# Interface mutations in a minibinder against a ricin B lectin domain-containing protein

The target was a ricin B lectin domain-containing protein from Mycobacteriaceae.

Target sequence: MSVTVPAGIQEHTRVVRLQGGGLRFLDVVDGRIVTRPFGAVDAQHWRIVDIGGGLCVVEQVSSGRLLDTTGNRAVIRPRRDDDSQRWRLEDLGGGFVTLEQVSSGRFLEAGVDGDFPVVTRPPGDNEQTWRLGDP

Starting minibinder sequence: MAKFSSSKRKKKRLKRILEKWFRDVLKDAFKEANEASPDNAAEQIAYVKKLLKDLMKNWKKASQ

The predicted pose of the binder on its target:
């Protein structure tokens, strides 16, 4: 079954969980993105939408909002067609990826302190690797 | 040979990622097991074994 696609763009989506360090998964508390232990909830389900050129948007299934930032802190926001909501996904093998924000050049990183905030930071450090898992 | 060197770097990077991932996962698994069954080592071990089994199945699905 072939799919008609506009020139230069081909849409692919996949719903996943994004596992950061340990047994913690990308999640949201009060609009702030954190990692939390596994939960049987849609809040930890993310739709990765391929928008071409190695880029994607990352949508939280439960809210329909997109991964974005305020300063260096990861948040969810309504779609606004901004490079702050576009991420370069690099496949490292083994189900592991990195997510580089187009607007900043910084990588999504799982915090290990306090309430486990998710932030963006320059490349090269630990905790910027995420494992794609089944929902 | 840039391609060969890059592939060797990628394999070493993935190995470090996997080693850290397993270490962190085991640490969290035992923490959860202890919180769930603080006075029962057999239950804690069973918890960790089941969790690891589930993680390996999840990994195989993600690799396909």
């Amino acid at each position: 079954m072939s799919v008609t696609v506009p020139a230069g763009i081909q849409e692919h989506t996949r719903v996943v969980r994004l596992q950061g360090g340990g047994l913690r998964f990308l999640d949201v508390v009060d609009g702030r993105i954190v990692t939390r232990p596994f939960g049987a909830v849609d809040a930890q389900h993310w739709r990765i939408v391929d928008i071409g050129g190695g880029l994607c948007v990352v949508e939280q299934v439960s809210s329909g909002r997109l991964l974005d930032t305020t300063g260096n802190r990861a948040v969810i926001r309504p779609r606004r067609d901004d490079d702050s909501q576009r991420w370069r996904l690099e496949d490292l093998g083994g189900g592991f990826v990195t997510l580089e924000q187009v607007s900043s050049g910084r990588f999504l990183e799982a915090g290990v302190d306090g309430d486990f905030p998710v932030v963006t930071r320059p490349p090269g450090d630990n905790e910027q690797t995420w494992r794609l898992g089944d929902p | 040979m840039a391609k060969f060197s890059s592939s060797k770097r990628k394999k070493k990077r993935l190995k470090r990622i996997l080693e850290k991932w397993f270490r962190d996962v085991l640490k969290d698994a035992f923490k959860e097991a202890n919180e769930a069954s603080p006075d029962n080592a057999a239950e804690q071990i069973a918890y960790v074994k089941k969790l690891l089994k589930d993680l390996m199945k999840n990994w195989k699905k993600a690799s396909q």

Every statement about binding below rests on a prediction, and the structures, like the outcomes, were computed rather than measured.

## The target's L23 loop and the binder's second helix

The first design carried E32Q in helix 1, and computed binding stayed about level. The glutamate had only grazed target L23 and P37, whereas the glutamine rested against both and hydrogen-bonded to the L23 backbone. Elsewhere, binder A62 reached target G94, but binder R13 and L55 lost contact with target L92 and L23, respectively. These gains and losses may have offset each other, and the starting sequence remained the working design.

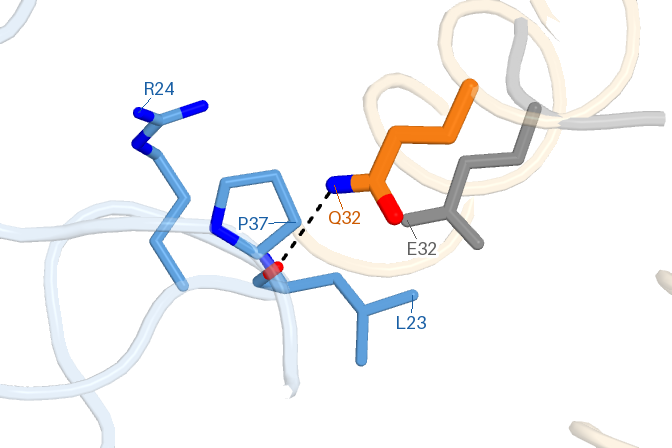
E32Q is shown with the old side chain in gray, the new one in orange, and target L23, R24 and P37 in blue. Only one of the repeated predictions is pictured each time, with dashes for its possible hydrogen bonds; the text counts only contacts that most of the models share.

N40Q, in helix 2, was predicted to strengthen binding greatly. Neither amide had a lasting contact with the target, so no direct interaction explained the gain. The binder did shift its pose: its W21 gained packing against target G20, G21 and T129, while its L51 and L55 left target L23 and its N58 lost a hydrogen bond to target R131. The benefit probably arose from this repositioning as a whole. N40Q was carried into the working design.

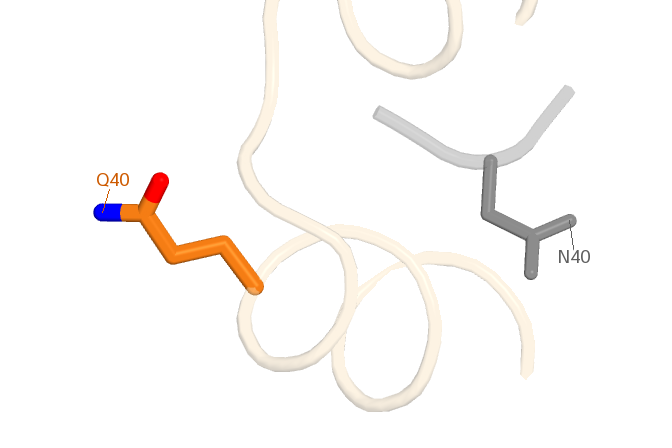
N40Q is shown with the old binder laid onto the new pose, with no target residue near enough to draw.

## The surface around target R131

With V25S in helix 1 and L51Q in helix 2, computed binding went down. The valine had lain against target G22; the serine instead met target L23 and hydrogen-bonded to target Q19. The glutamine kept the leucine's packing against target R131 and added a hydrogen bond to it. However, binder W21 drew away from target G20, G21 and T129, and binder D54 approached the similarly charged target D134. The new hydrogen bonds may not have repaid the cost of taking polar groups out of water. The effects of the two mutations could not be separated, and neither was kept.

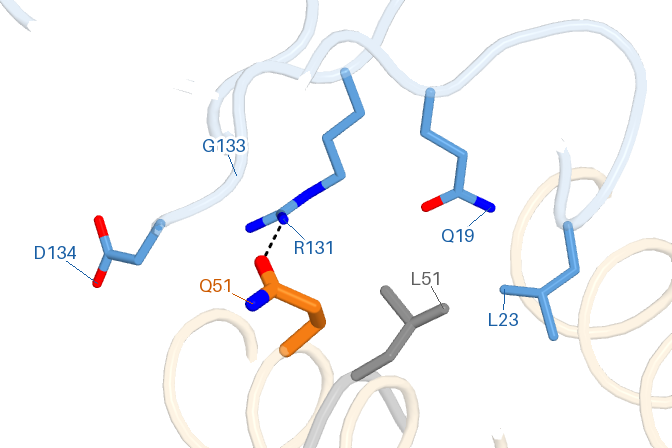
L51Q is shown among target Q19, L23, R131, G133 and D134.

L51A alone was predicted to weaken binding and was discarded. Alanine scarcely reached target R131, which now formed a hydrogen bond with binder Y47. Binder W21 exchanged its packing against target G20, G21 and T129 for a hydrogen bond to target Q19. Arginine offers a long aliphatic stem as well as a charge, so both designs were consistent with position 51 preferring a sizeable nonpolar side chain to lie along it.

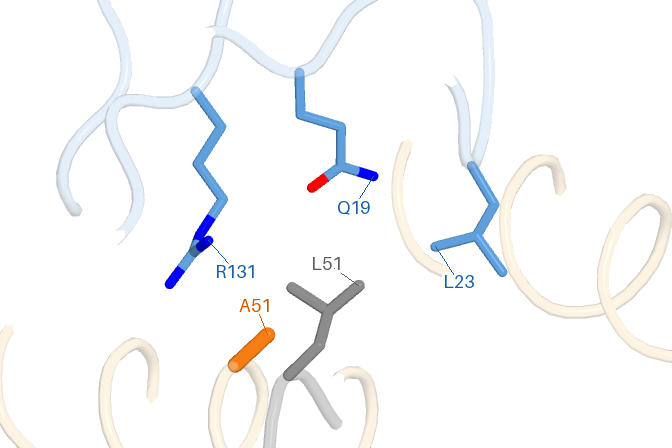
L51A is shown with target Q19, L23 and R131.

## The target loops bearing G22 and F38

The helix 1 mutation D24N left computed binding essentially unchanged. Aspartate and asparagine each only brushed target G22, which suggested that the charge at this peripheral site mattered little. The working design retained D24.

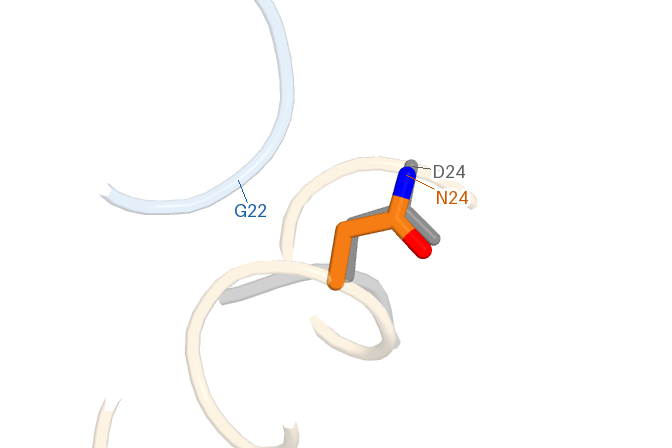
D24N is shown beside target G22.

E32Q was then tried on the N40Q background, and computed binding went up. The glutamate had rested on target P37. Glutamine preserved that contact, added packing against target L23 and hydrogen-bonded to its backbone. A neutral amide can donate as well as accept hydrogen bonds and is easier to bury than a carboxylate, which probably suited this rather nonpolar site. This time no contacts were lost elsewhere, a possible reason why the same mutation fared differently. E32Q joined N40Q in the working design.

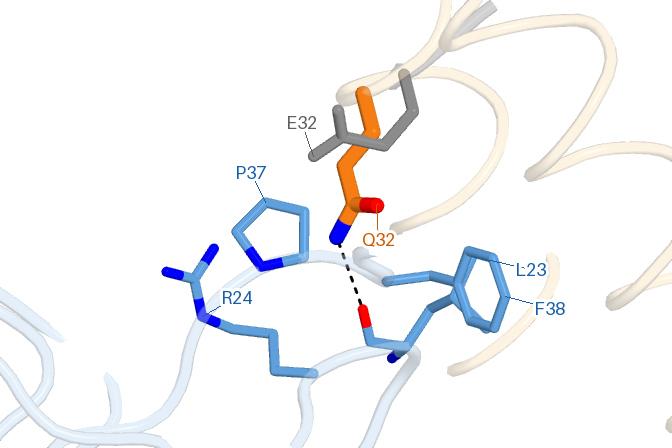
E32Q is shown with target L23, R24, P37 and F38.

Y47T, in helix 2, sent computed binding sharply down. The tyrosine had spanned target R17, F25 and F38, but threonine reached only F38. A small, branched side chain presumably could not replace a ring lying against phenylalanines and an arginine. A new hydrogen bond from binder N58 to the backbone of target G94 did not make up the loss, and Y47 was retained.

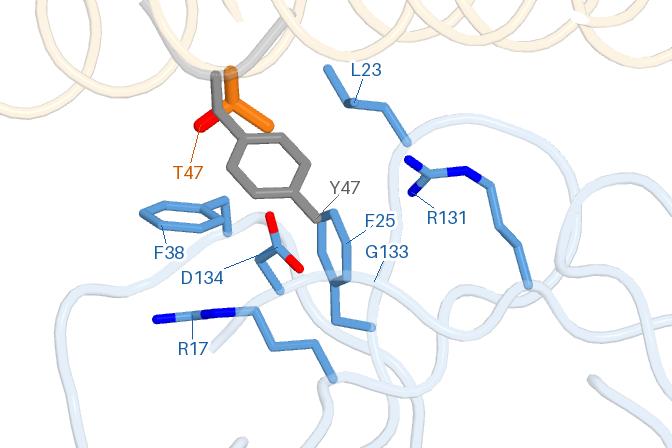
Y47T is shown amid target R17, L23, F25, F38, R131, G133 and D134.

D24E made no appreciable difference to computed binding and was not adopted. The longer side chain still placed a negative charge near target E127, so any repulsion probably persisted. Binder Q44 gained contact with target F38 without evident benefit.

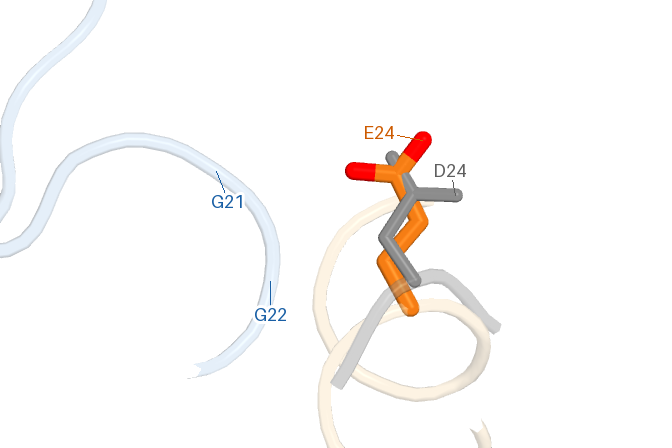
D24E is shown next to target G21 and G22.

## Target F96 and its surroundings

L18R, in helix 1, was predicted to weaken binding severely. Leucine had sat against target F96, whereas arginine made only glancing contact with F96 and G94, and binder L14 lost its packing against target G94. The likely cause was the replacement of a compact hydrophobic partner for the ring with a flexible, charged one. The working design kept L18.

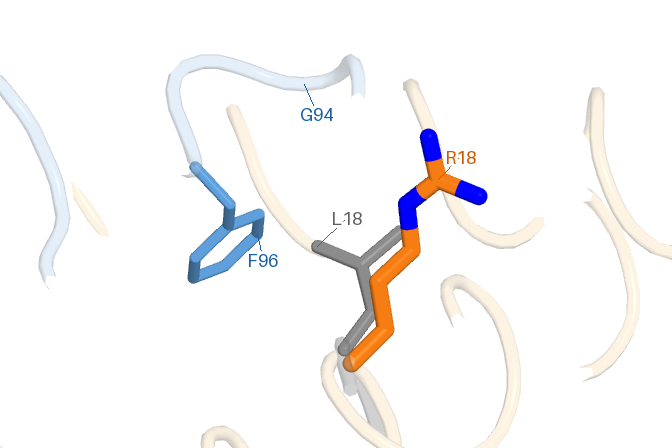
L18R is shown with target G94 and F96.

A design combining D24E with E43A in helix 2 showed about the same computed binding as the working design. Binder E24 hydrogen-bonded to the backbone of target G22 but remained near the like charge of target E127. At position 43, glutamate had skimmed target F38 and A40, and alanine skimmed only F38, so there was probably little to lose. Neither mutation was carried forward.

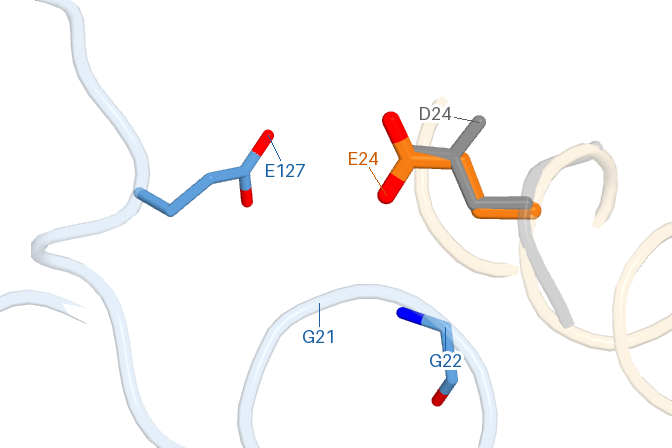
D24E is shown with target G21, G22 and E127.

When S6L and W21F were introduced together in helix 1, computed binding held steady. Serine had no stable target contact, and leucine only just reached target L92. The tryptophan had touched target Q19, G20, G21, F96, T129, W130 and R131, of which phenylalanine kept only Q19 and F96. This design alone could not show whether the smaller ring was tolerated or S6L compensated for it. Both mutations were set aside.

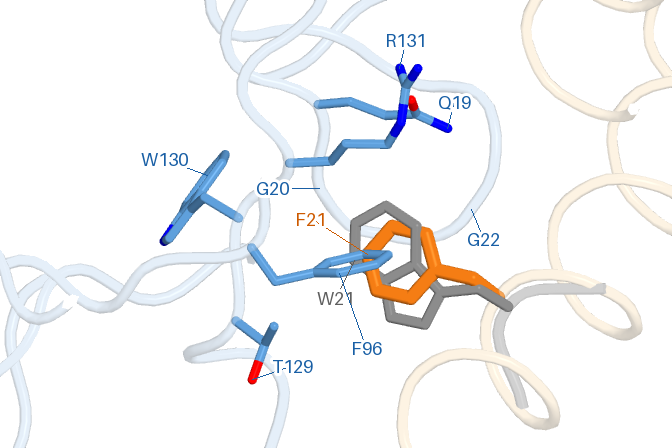
W21F is shown among target Q19, G20, G22, F96, T129, W130 and R131.

Computed binding dropped steeply with I17F in helix 1. Phenylalanine kept the isoleucine's contacts with target F96 and T129 and even added target N126. One helical turn away, however, binder L14 lost its packing against target G93, G94 and F96, while on the other helix D54 moved near the like charge of target D134. The bulkier ring appeared to have displaced its neighbour from the target, and I17 was retained.

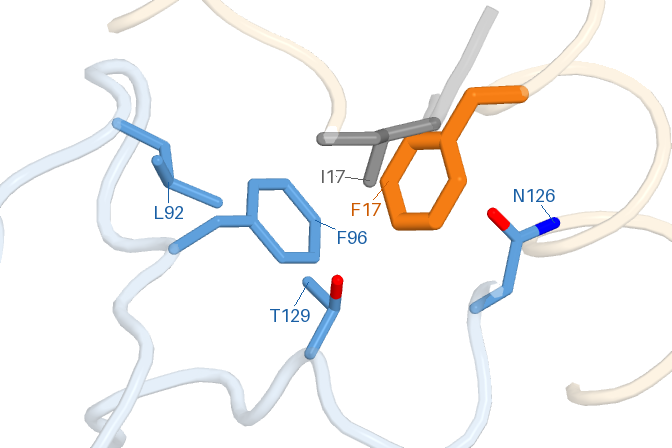
I17F is shown with target L92, F96, N126 and T129.

W21F on its own was predicted neither to strengthen nor to weaken binding appreciably. Its footprint again shrank to target Q19 and F96, now without S6L. An aromatic ring against those residues therefore seemed sufficient, which cautioned against attributing earlier outcomes to the tryptophan's outlying contacts. W21 stayed in the working design.

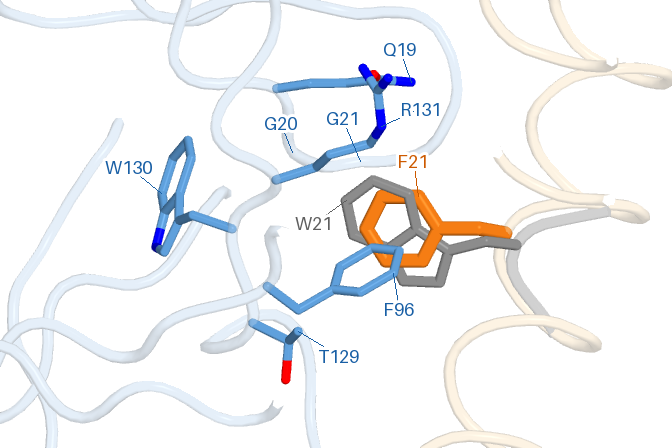
W21F is shown with target Q19, G20, G21, F96, T129, W130 and R131.

## The target segment from E90 to G94

N58Y, in helix 2, left computed binding much as it was. Tyrosine lay against target G94 just as asparagine had, finding no further partner for its ring. Binder K50 gained a salt bridge with target D134, while binder L14 lost contact with target G94. The mutation was not kept.

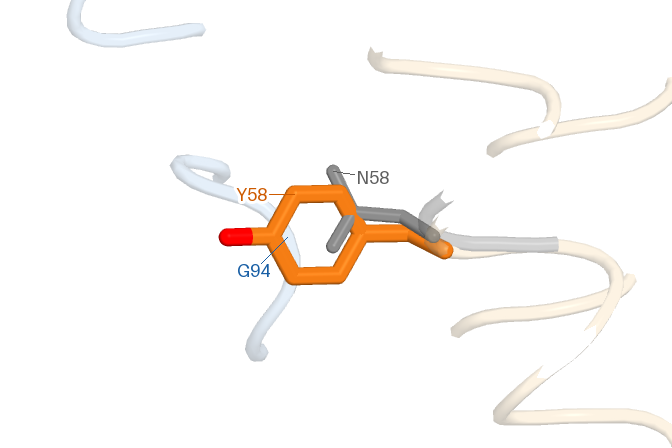
N58Y is shown beside target G94.

R13F, in helix 1, had little effect on computed binding and was not adopted. Arginine had made only marginal contact with target E90 and L92, and phenylalanine made none that persisted, suggesting that this position lay outside the core of the interface. Elsewhere, binder Q32 gained a hydrogen bond to the backbone of target F38, and binder L55 left target F96.

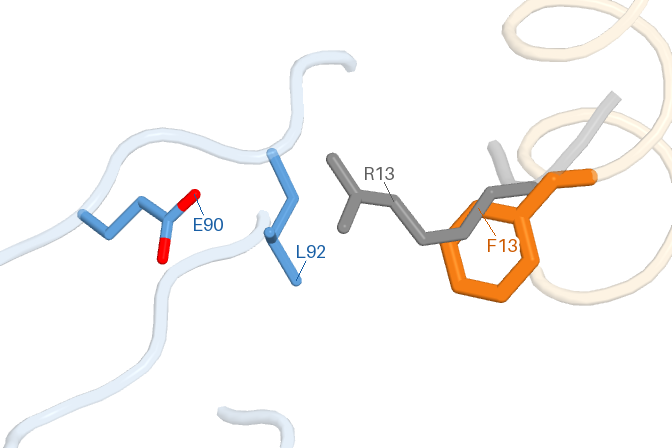
R13F is shown with target E90 and L92.

The adjacent mutation L14N was predicted to weaken binding. Leucine had covered target G93, G94 and F96; asparagine gave up this packing for a hydrogen bond to the backbone of target L92. Binder I17 also lost contact with target T129. Glycines leave the main chain open to close approach, and a nonpolar side chain probably fitted this surface and the neighbouring ring better than an amide did. L14 was retained.

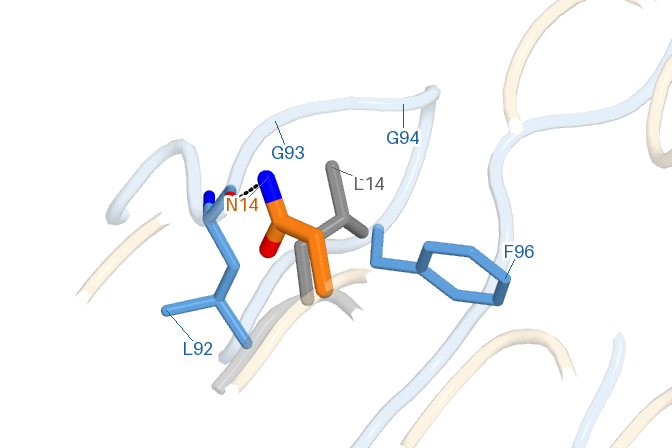
L14N is shown with target L92, G93, G94 and F96.

## Contacts along both binder helices

V25M and D28I together, both in helix 1, lowered computed binding greatly. Valine's packing against target G22 gave way to a faint contact between methionine and target L23. The aspartate had lain against both residues and hydrogen-bonded to the L23 backbone, whereas isoleucine, with no polar side-chain atoms, kept only G22. Binder Q32 and Y47 found new hydrogen bonds, but W21 lost target T129 and W130. A disturbed fit to the loop was a plausible cause, although neither mutation was isolated. Both were discarded.

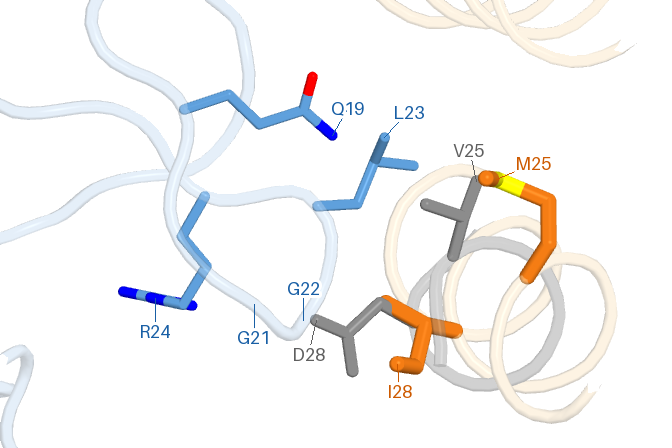
D28I and V25M are shown with target Q19, G21, G22, L23 and R24.

Pairing L14S with V48M in helix 2 was predicted to weaken binding by a wide margin. Serine only grazed target L92 and G93, forfeiting the leucine's packing against target G93, G94 and F96. Methionine touched target L23 as valine had, and binder W21 lost some outlying contacts. The result agreed with L14N in pointing to a need for nonpolar bulk at position 14, though V48M may have contributed. Neither mutation was kept.

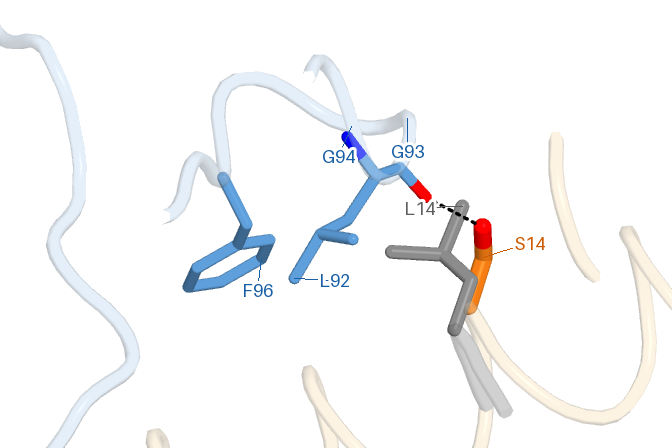
L14S is shown with target L92, G93, G94 and F96.

With E19R in helix 1 and Q44L in helix 2, computed binding went up. Binder position 19 had no lasting target contact before or after. At position 44, glutamine had rested on target L23, whereas leucine settled against target F38, and binder Q32 gained a hydrogen bond to the F38 backbone. Hydrophobic packing between leucine and the ring was a reasonable explanation, but an indirect effect of the charge reversal could not be excluded. Both mutations entered the working design.

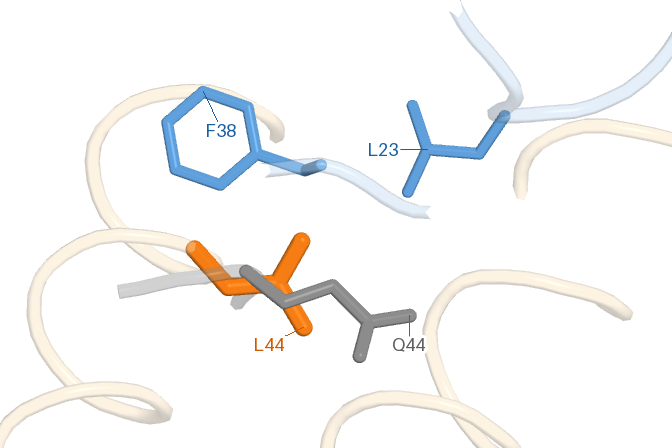
Q44L is shown with target L23 and F38.

## The interface as a whole

The best design overall carried E19R, E32Q, N40Q and Q44L. Its predicted binding was far stronger than that of the starting sequence, and its interface was modelled with confidence.

Final sequence: MAKFSSSKRKKKRLKRILRKWFRDVLKDAFKQANEASPDQAAELIAYVKKLLKDLMKNWKKASQ

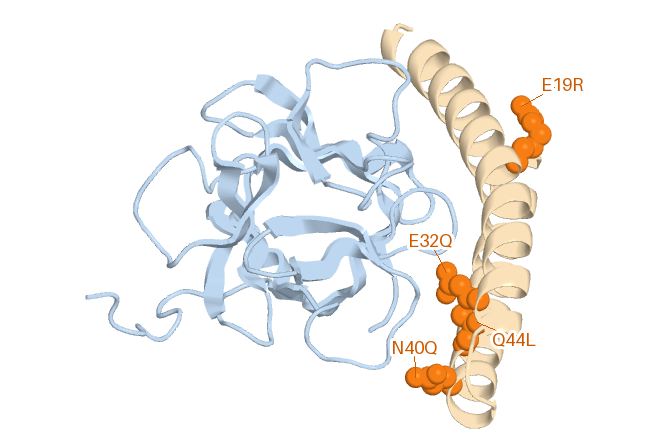
The whole final complex is shown with the target in pale blue, the binder in pale orange, and side chains that differ from the start as orange spheres.

The predictions favored a binder that covered two largely nonpolar patches on the target. Around target F96 and G93 to G94, they favored medium aliphatic side chains at binder positions 14, 17 and 18, together with tryptophan or phenylalanine at 21. Around target F25 and F38, they favored a large aromatic residue at binder position 47 and, less certainly, leucine at 44. Leucine was also preferred at binder position 51, against target R131, which formed a salt bridge with binder D54 in the final model. Polar residues suited the backbone of the target's loops, where binder Q32 and probably D28 supplied useful hydrogen bonds. Glutamine at binder position 40 was strongly favored despite having no steady target contact.

The predictions argued against polar or charged residues at binder positions 14 and 18, a bulky ring at 17, and short side chains at 47 and 51, even when new hydrogen bonds appeared in exchange. The substitutions tried at positions 6, 13, 24, 43 and 58 made little difference to computed binding.